Design review: a minibinder against a BrnT family toxin

The target is a bacterial BrnT family toxin: MFISRLEWDEDRVQHIARHGIEPDEVWEVCEDPRHLARREGRNRYRLYGQTTEGRYVFVVLEQFKGTVYKLITARDMTTGEKHHFRRLRT

The starting minibinder is: NEDDEGLSPKEREEKRRKKIGRKYLRMIFRTLLGNAATLKALAPKERRKMIRELKVILKKLAAEVKKYDPNASATVSFDDGGRFSRIYERKRDQ

A model of the two together, with the target as the first chain:
């Protein structure tokens, strides 16, 4: 999935900070060539990927227009999510 | 991990530079978060002054992001209440 622009606002940045996620880590997941994307609902996408340091991160984006997305949330993957993600990558 | 071992010297350098650019991007967000409460508490005149000063710093950091990751750019905006919004753009590498 290609993302040309992420729109951020203060509330969303503060929200992911509570999960210990930095915004650059979200961008790394978006650019992970092996990320898995699942559409949920009309314009929301769930992304599973790794940062360049190897952190397993889950991201929710809302598609605004074309390849422009808004960050909704991000967090570490659960143990089950990591297991599923690893299976699909190998 | 086989990823780094499979990269050419040029590809390793590109990966390294993008990583440096991402650290500057992190600095932008930390600067914004670190000043958010102060901006909201300031009177409008003082807030506008602080926003001007922050924009000088943020412009320098954004230039570093672009230097290390030419396909990326960052723009920061503030509303009348001092709340920030930020647009991070990326062009395709290919």

Every binding verdict here is computed from a predicted structure, and nothing is measured.

The first design makes K19R in the binder's first helix, where Lys19 forms a salt bridge with target Glu53. With this change, the starting design is predicted to be roughly matched as a binder. Arg19 keeps the charge but finds no steady partner, which suggests that the bridge contributes little. Lys19 stays.

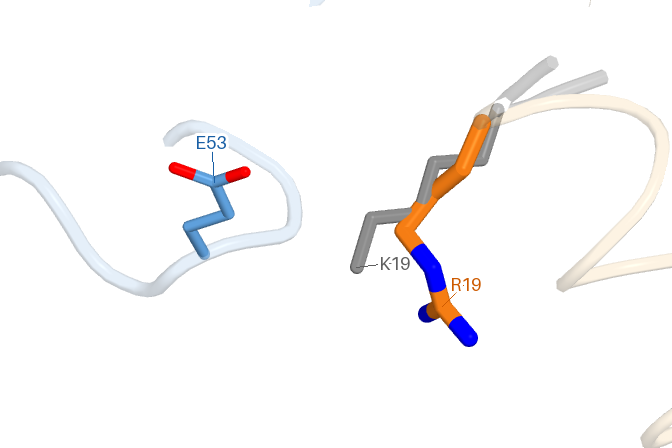
K19R beside target Glu53, with the old side chain in gray, the new one in orange and target residues in blue. Only one of the repeated predictions is pictured each time, with dashes for its possible hydrogen bonds; the text counts only contacts that most of the models share.

L25A shortens Leu25, which rests against target Asp24 from the same helix. Predicted affinity is left about as it is. Ala25 has no lasting contact with the target, and a hydrocarbon lying against an acid probably offers little to lose. The starting design stands.

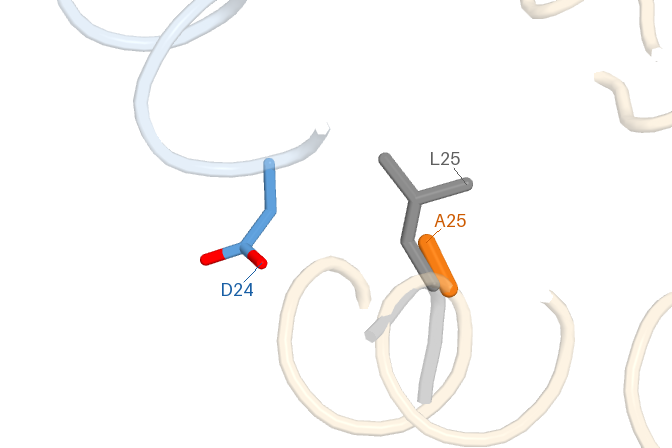
L25A beside target Asp24.

Y88T lies in the binder's second strand, where Tyr88 pairs its backbone with target Leu6 and both packs against and hydrogen bonds to target Trp27. Should it be made, recognition of the target is expected to improve. Thr88 keeps the pairing and packing and adds hydrogen bonds to the target's Leu6 backbone and Trp8, while binder Arg86 settles against that same Trp8. Threonine favors strands, and its short reach probably holds the hydroxyl close to the target's paired strand. Y88T is carried forward.

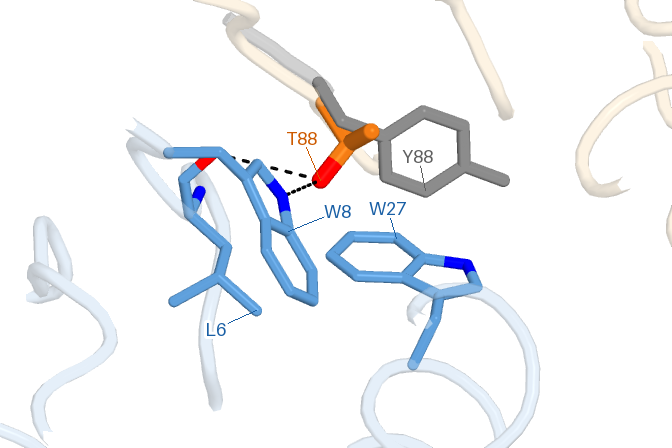
Y88T with target Leu6, Trp8 and Trp27.

A72F+R83E changes Ala72 in the binder's first strand, which has no steady target contact, and Arg83 in the second, which forms a salt bridge with target Asp11. The variant shows better predicted binding than the best design so far. Phe72 reaches target Trp27, while Glu83 gives up the bridge and lies against the like-charged target Glu10. The aromatic packing plausibly outweighs a poor charge match, though neither change is tested alone. Both are carried forward.

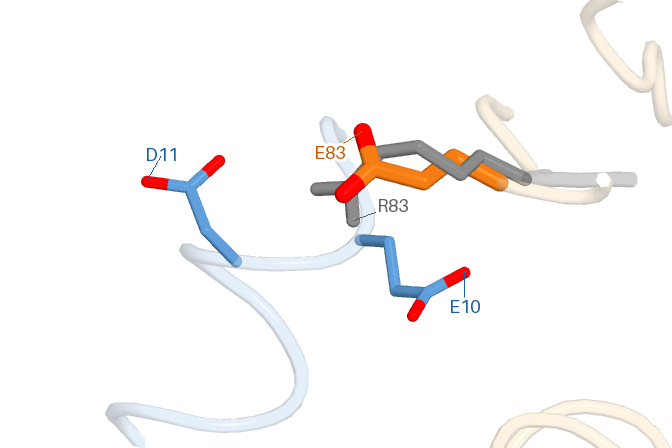
R83E with target Glu10 and Asp11.

F29M+F84R replaces helix residue Phe29, which sits against target Trp8, Val13 and Pro23, and strand residue Phe84, which pairs with the backbone of target Glu10 and covers Glu10 and Val13. Predicted binding moves sharply downward. The complex cannot be modelled with confidence, so the new contacts are unknown. Removing both rings around target Val13 may strip out the hydrophobic center of the interface. Both phenylalanines stay.

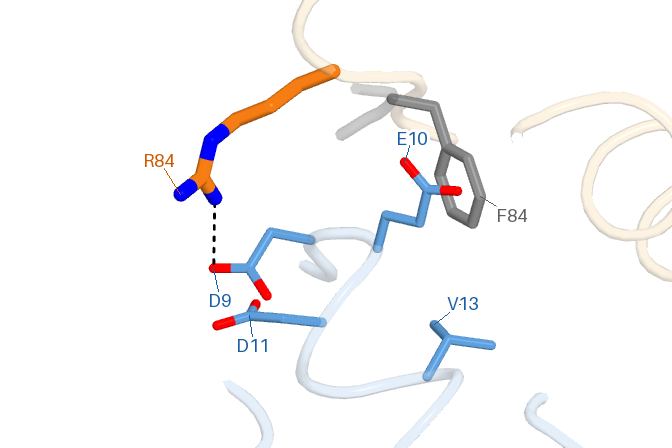
F84R with target Asp9, Glu10, Asp11 and Val13.

F29I alters only the binder ring that meets target Trp8, Val13 and Pro23. The computed result is a large loss of binding relative to the best design so far. Ile29 still touches Trp8 and Pro23 but not Val13, and the bridge from binder Lys19 to target Glu53 also lapses. Hydrophobicity alone appears insufficient, as a short, branched side chain does not span the patch that a flat ring covers. The change is dropped.

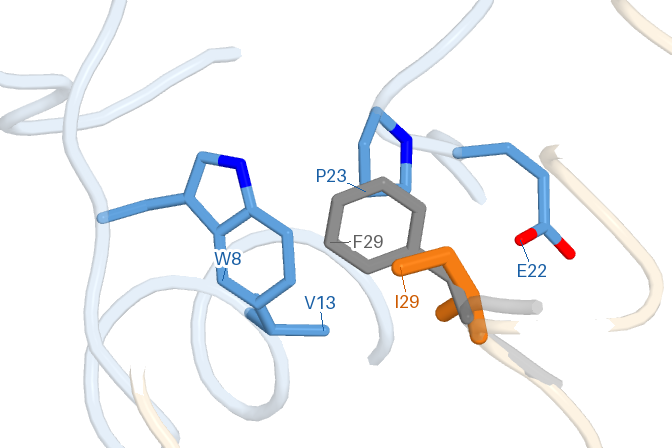
F29I with target Trp8, Val13, Glu22 and Pro23.

R30T+E83A changes helix residue Arg30, which forms a salt bridge with target Glu22, and binder Glu83, which lies against target Glu10. If the pair goes ahead, the best design so far is predicted to remain much the better binder. Thr30 has no stable contact, Ala83 only grazes Glu10, and binder Lys19 parts from target Glu53. Losing the Glu22 bridge may contribute, but the two changes cannot be separated, and neither is kept.

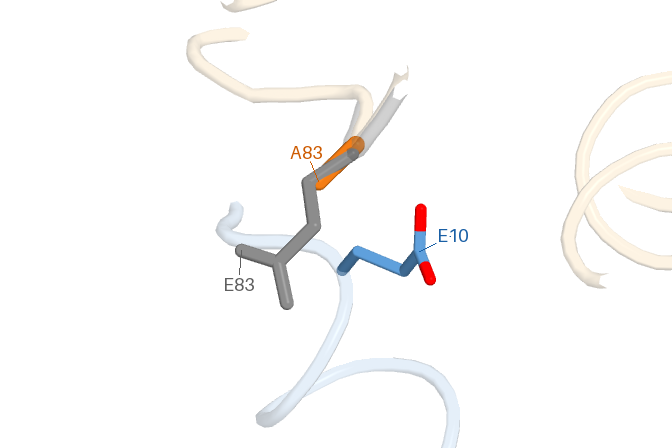
E83A beside target Glu10.

L25N puts a polar amide where binder Leu25 meets target Asp24. It leaves modelled affinity essentially unchanged. Asn25 only brushes Asp24, and binder Arg90 slips away from target Phe2. Together with the alanine result, this suggests a tolerant position. Leu25 stays.

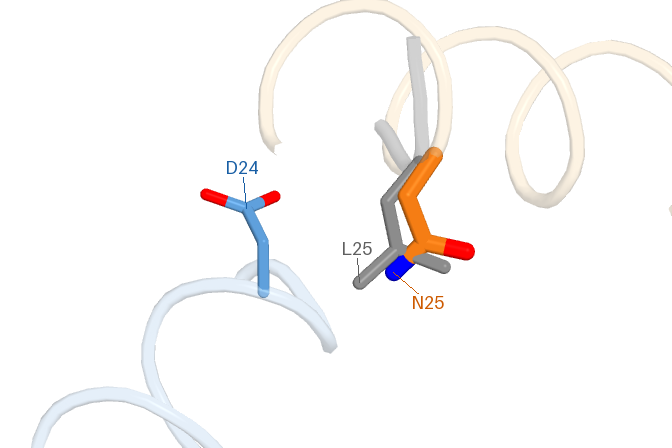
L25N beside target Asp24.

F72W+T88K enlarges two binder residues that lean on target Trp27, of which Thr88 also hydrogen bonds to target Leu6, Trp8 and, in the best design so far, Trp27. Should both be made, recognition is expected to deteriorate. Trp72 makes no steady contact, and Lys88 keeps the backbone pairing and Trp27 packing but loses the hydroxyl's bonds. Binder Arg90 also leaves target Phe2. Either the lost packing or the lost hydrogen bonds could account for the decline, and the pair is set aside.

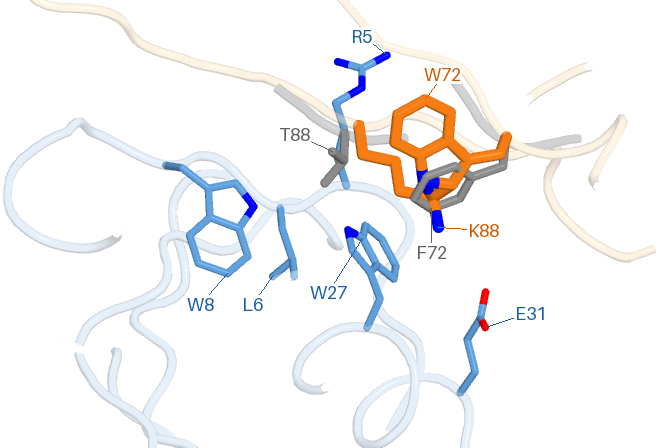
F72W+T88K with target Arg5, Leu6, Trp8, Trp27 and Glu31.

R30N+L33F alters the binder's helix at Arg30, the partner of target Glu22, and at Leu33, which nestles against target Val13 and Gln14. The variant shows far poorer predicted binding and has no reliable bound arrangement. Asparagine lacks the charge for a salt bridge, and a ring may crowd the leucine's site, but there are no contacts to check either idea against. Neither change is kept.

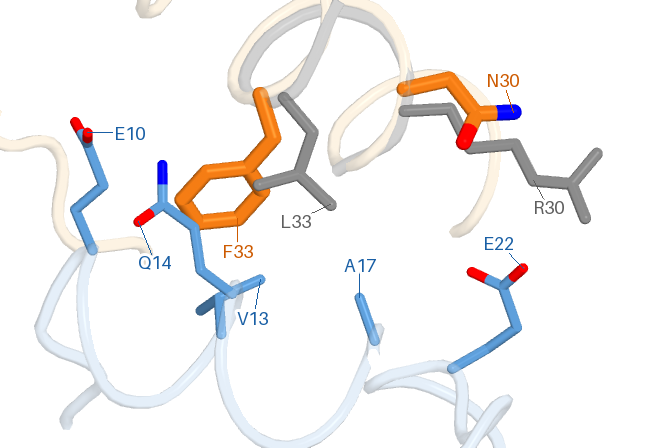
R30N+L33F laid onto the earlier design's pose, with target Glu10, Val13, Gln14, Ala17 and Glu22.

T88I keeps the branched shape of binder Thr88 but removes the hydroxyl that bonds to target Leu6, Trp8 and Trp27. The direction of predicted binding is downward. Ile88 retains the backbone pairing and packs against both tryptophans without any side-chain hydrogen bond, and binder Asp69 comes close to the like-charged target Glu31. Since isoleucine also favors strands, the hydroxyl is the likely source of threonine's advantage. Thr88 stays.

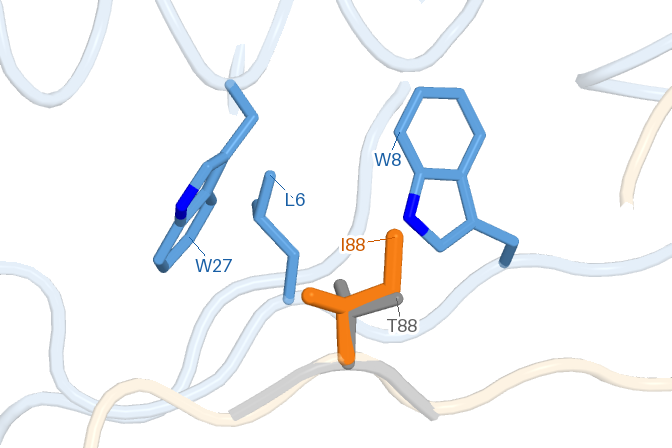
T88I with target Leu6, Trp8 and Trp27.

K40H+F72E replaces helix residue Lys40, which forms a salt bridge with target Glu10, and binder Phe72, which lies on target Trp27. The result is a loss of computed binding against the best design so far. His40 makes a hydrogen bond in place of the bridge, and Glu72 scarcely reaches Trp27. Binder Lys18 gains a bridge to target Glu31, while binder Arg90 loses target Phe2. Weaker charge pairing and lost ring packing may both contribute, and the pair is dropped.

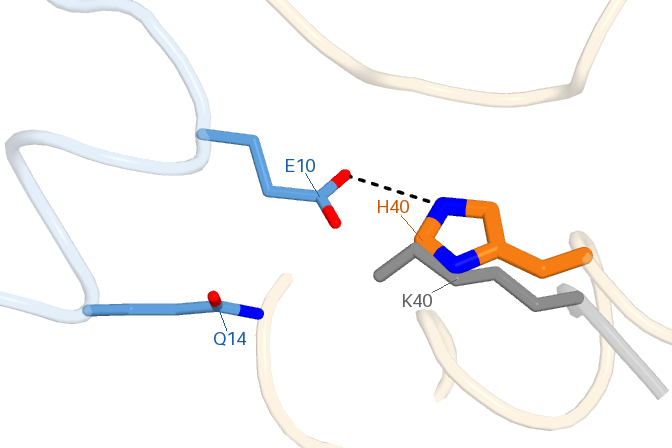
K40H with target Glu10 and Gln14.

A36L+K40R enlarges helix residue Ala36, which lightly touches target Glu10 and Gln14, and exchanges the binder lysine that bridges to Glu10. If these changes go ahead, the best design so far is expected to be the better binder by a wide margin. The variant's placement on the target is too uncertain to explain the result. Arginine preserves the charge, so crowding by either larger side chain is one possibility. Neither is adopted.

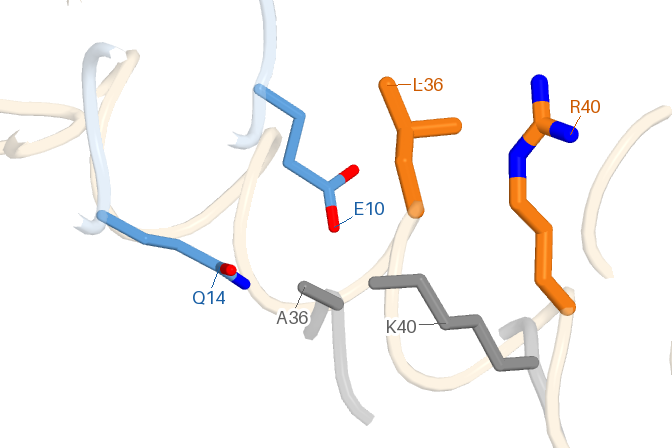
A36L+K40R laid onto the earlier design's pose, with target Glu10 and Gln14.

F29Y+R30L adds a hydroxyl to the binder ring on target Trp8, Val13 and Pro23, and replaces the arginine paired with target Glu22. This greatly weakens predicted affinity. Tyr29 touches Val13, Glu22 and Pro23 but no longer Trp8, and Leu30 finds no steady partner. Binder Arg26 switches its bridge from target Asp24 to Glu22, and binder Arg90 leaves target Phe2. The hydroxyl may draw the ring out of its hydrophobic seat, though its share of the loss is unknown. The pair is dropped.

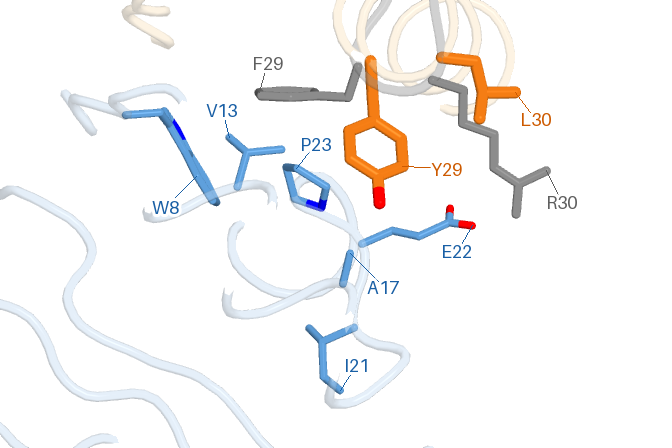
F29Y+R30L with target Trp8, Val13, Ala17, Ile21, Glu22 and Pro23.

E83Y+E89F places aromatics in the binder's second strand, where Glu83 lies against target Glu10 and Glu89 packs and forms a salt bridge with target Arg5. With both made, modelled recognition deteriorates. Tyr83 hardly meets Glu10, while Phe89 pairs with the backbone of target Leu6 and contacts target Trp8 and Trp27. Binder Arg86 loses its pairing and packing with Trp8, and binder Arg22 its bridge to target Glu31. Because Leu6 otherwise pairs with binder position 88, the strand seems to slip out of register, perhaps to bury the new ring. Neither change is kept.

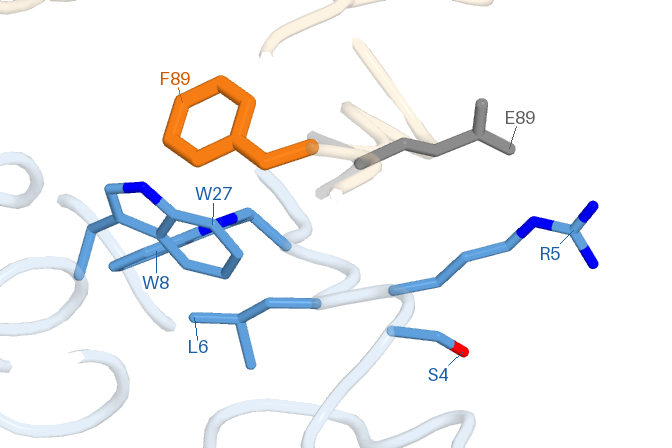
E89F with target Ser4, Arg5, Leu6, Trp8 and Trp27.

R30L+R92V replaces binder Arg30, which bridges to target Glu22, and loop residue Arg92, which rests on target Phe2. The variant shows much poorer predicted binding, and no dependable model of the complex emerges. Losing positive charge against an acidic surface is a possible cause, but the contacts cannot settle it. Both arginines stay.

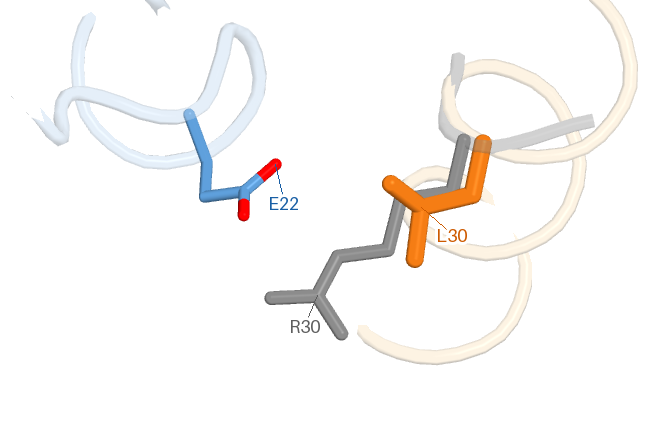
R30L laid onto the earlier design's pose, beside target Glu22.

E83R+R86V restores arginine where binder Glu83 sits against target Glu10, and replaces binder Arg86, which pairs with and packs against target Trp8. Predicted binding moves sharply upward. Arg83 regains its salt bridge with target Asp11, and Val86 keeps both the pairing and the packing. Relief of charge repulsion and valine's preference for strands are both plausible reasons, and neither is isolated. Both changes are carried forward.

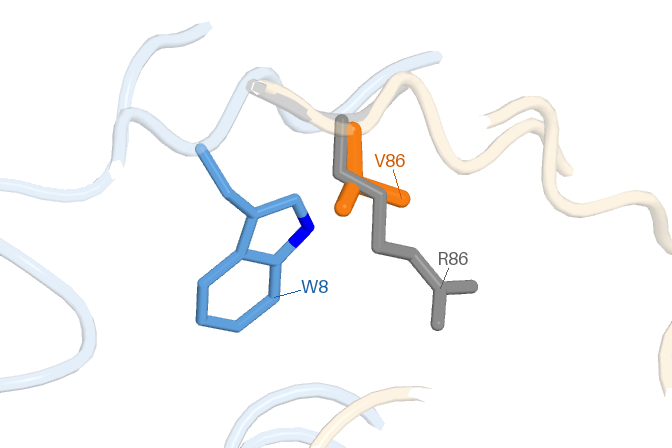
R86V beside target Trp8.

R30I+R90T changes binder Arg30, the partner of target Glu22, and strand residue Arg90, which on the target pairs with the Ser4 backbone, touches Phe2 and Trp27, and bridges to Glu31. The computed result is about parity in binding with the best design so far. Ile30 has no steady contact, while Thr90 keeps the pairing and packs against Phe2, Ser4 and Trp27. Binder Lys18 takes up a bridge to Glu31, which may compensate. The Glu22 bridge thus appears dispensable in this setting, although the contacts do not show why the earlier pairs that replace Arg30 fare so differently. The pair is not adopted.

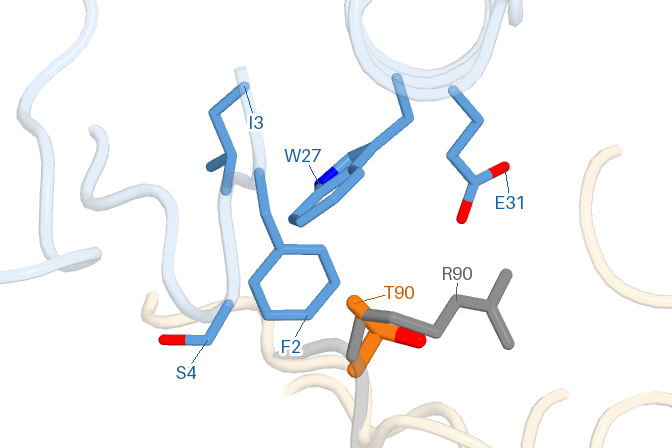
R90T with target Phe2, Ile3, Ser4, Trp27 and Glu31.

The best design overall carries A72F+R86V+Y88T, has a confidently modelled interface, and is predicted to bind far better than the start: NEDDEGLSPKEREEKRRKKIGRKYLRMIFRTLLGNAATLKALAPKERRKMIRELKVILKKLAAEVKKYDPNFSATVSFDDGGRFSVITERKRDQ

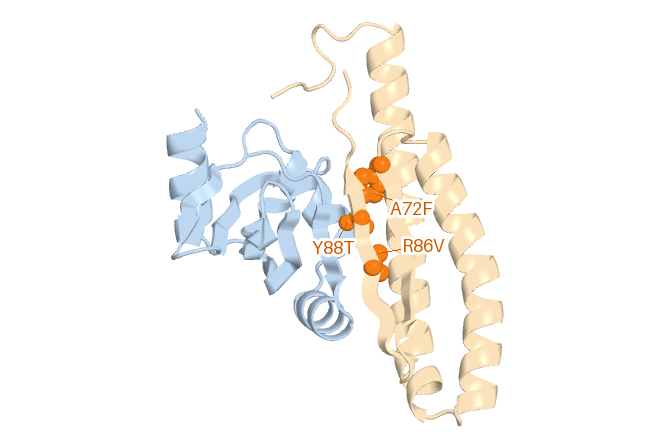
The whole final complex, with the target in pale blue, the binder in pale orange and the side chains that differ from the start as orange spheres.

The predictions favor a binder that pairs a strand along target Ser4, Leu6, Trp8 and Glu10 and covers the neighboring hydrophobic surface. The clearest side-chain preferences, each backed by a single change, are phenylalanine at binder position 29, spanning target Trp8, Val13 and Pro23, and threonine at 88, offering a small hydroxyl beside the target's tryptophans. Paired changes support binder Phe72 on target Trp27, Val86 on target Trp8, and Phe84 and Leu33 around target Val13.

Around that center, the predictions favor complementary charges, with binder Arg83 facing target Asp11, binder Lys40 facing target Glu10, and binder Glu89 facing target Arg5. Binder Arg30 is a prudent partner for target Glu22, though it is not shown to be essential, and binder positions 19 and 25 tolerate the changes tried. Isoleucine at 29 or 88 is best avoided. With less certainty, since they come in pairs, so are tyrosine or methionine at 29, tryptophan or glutamate at 72, positive charge at 84 or 88, extra bulk at 33 or 36, and an aromatic at 89 that may pull the strand out of register.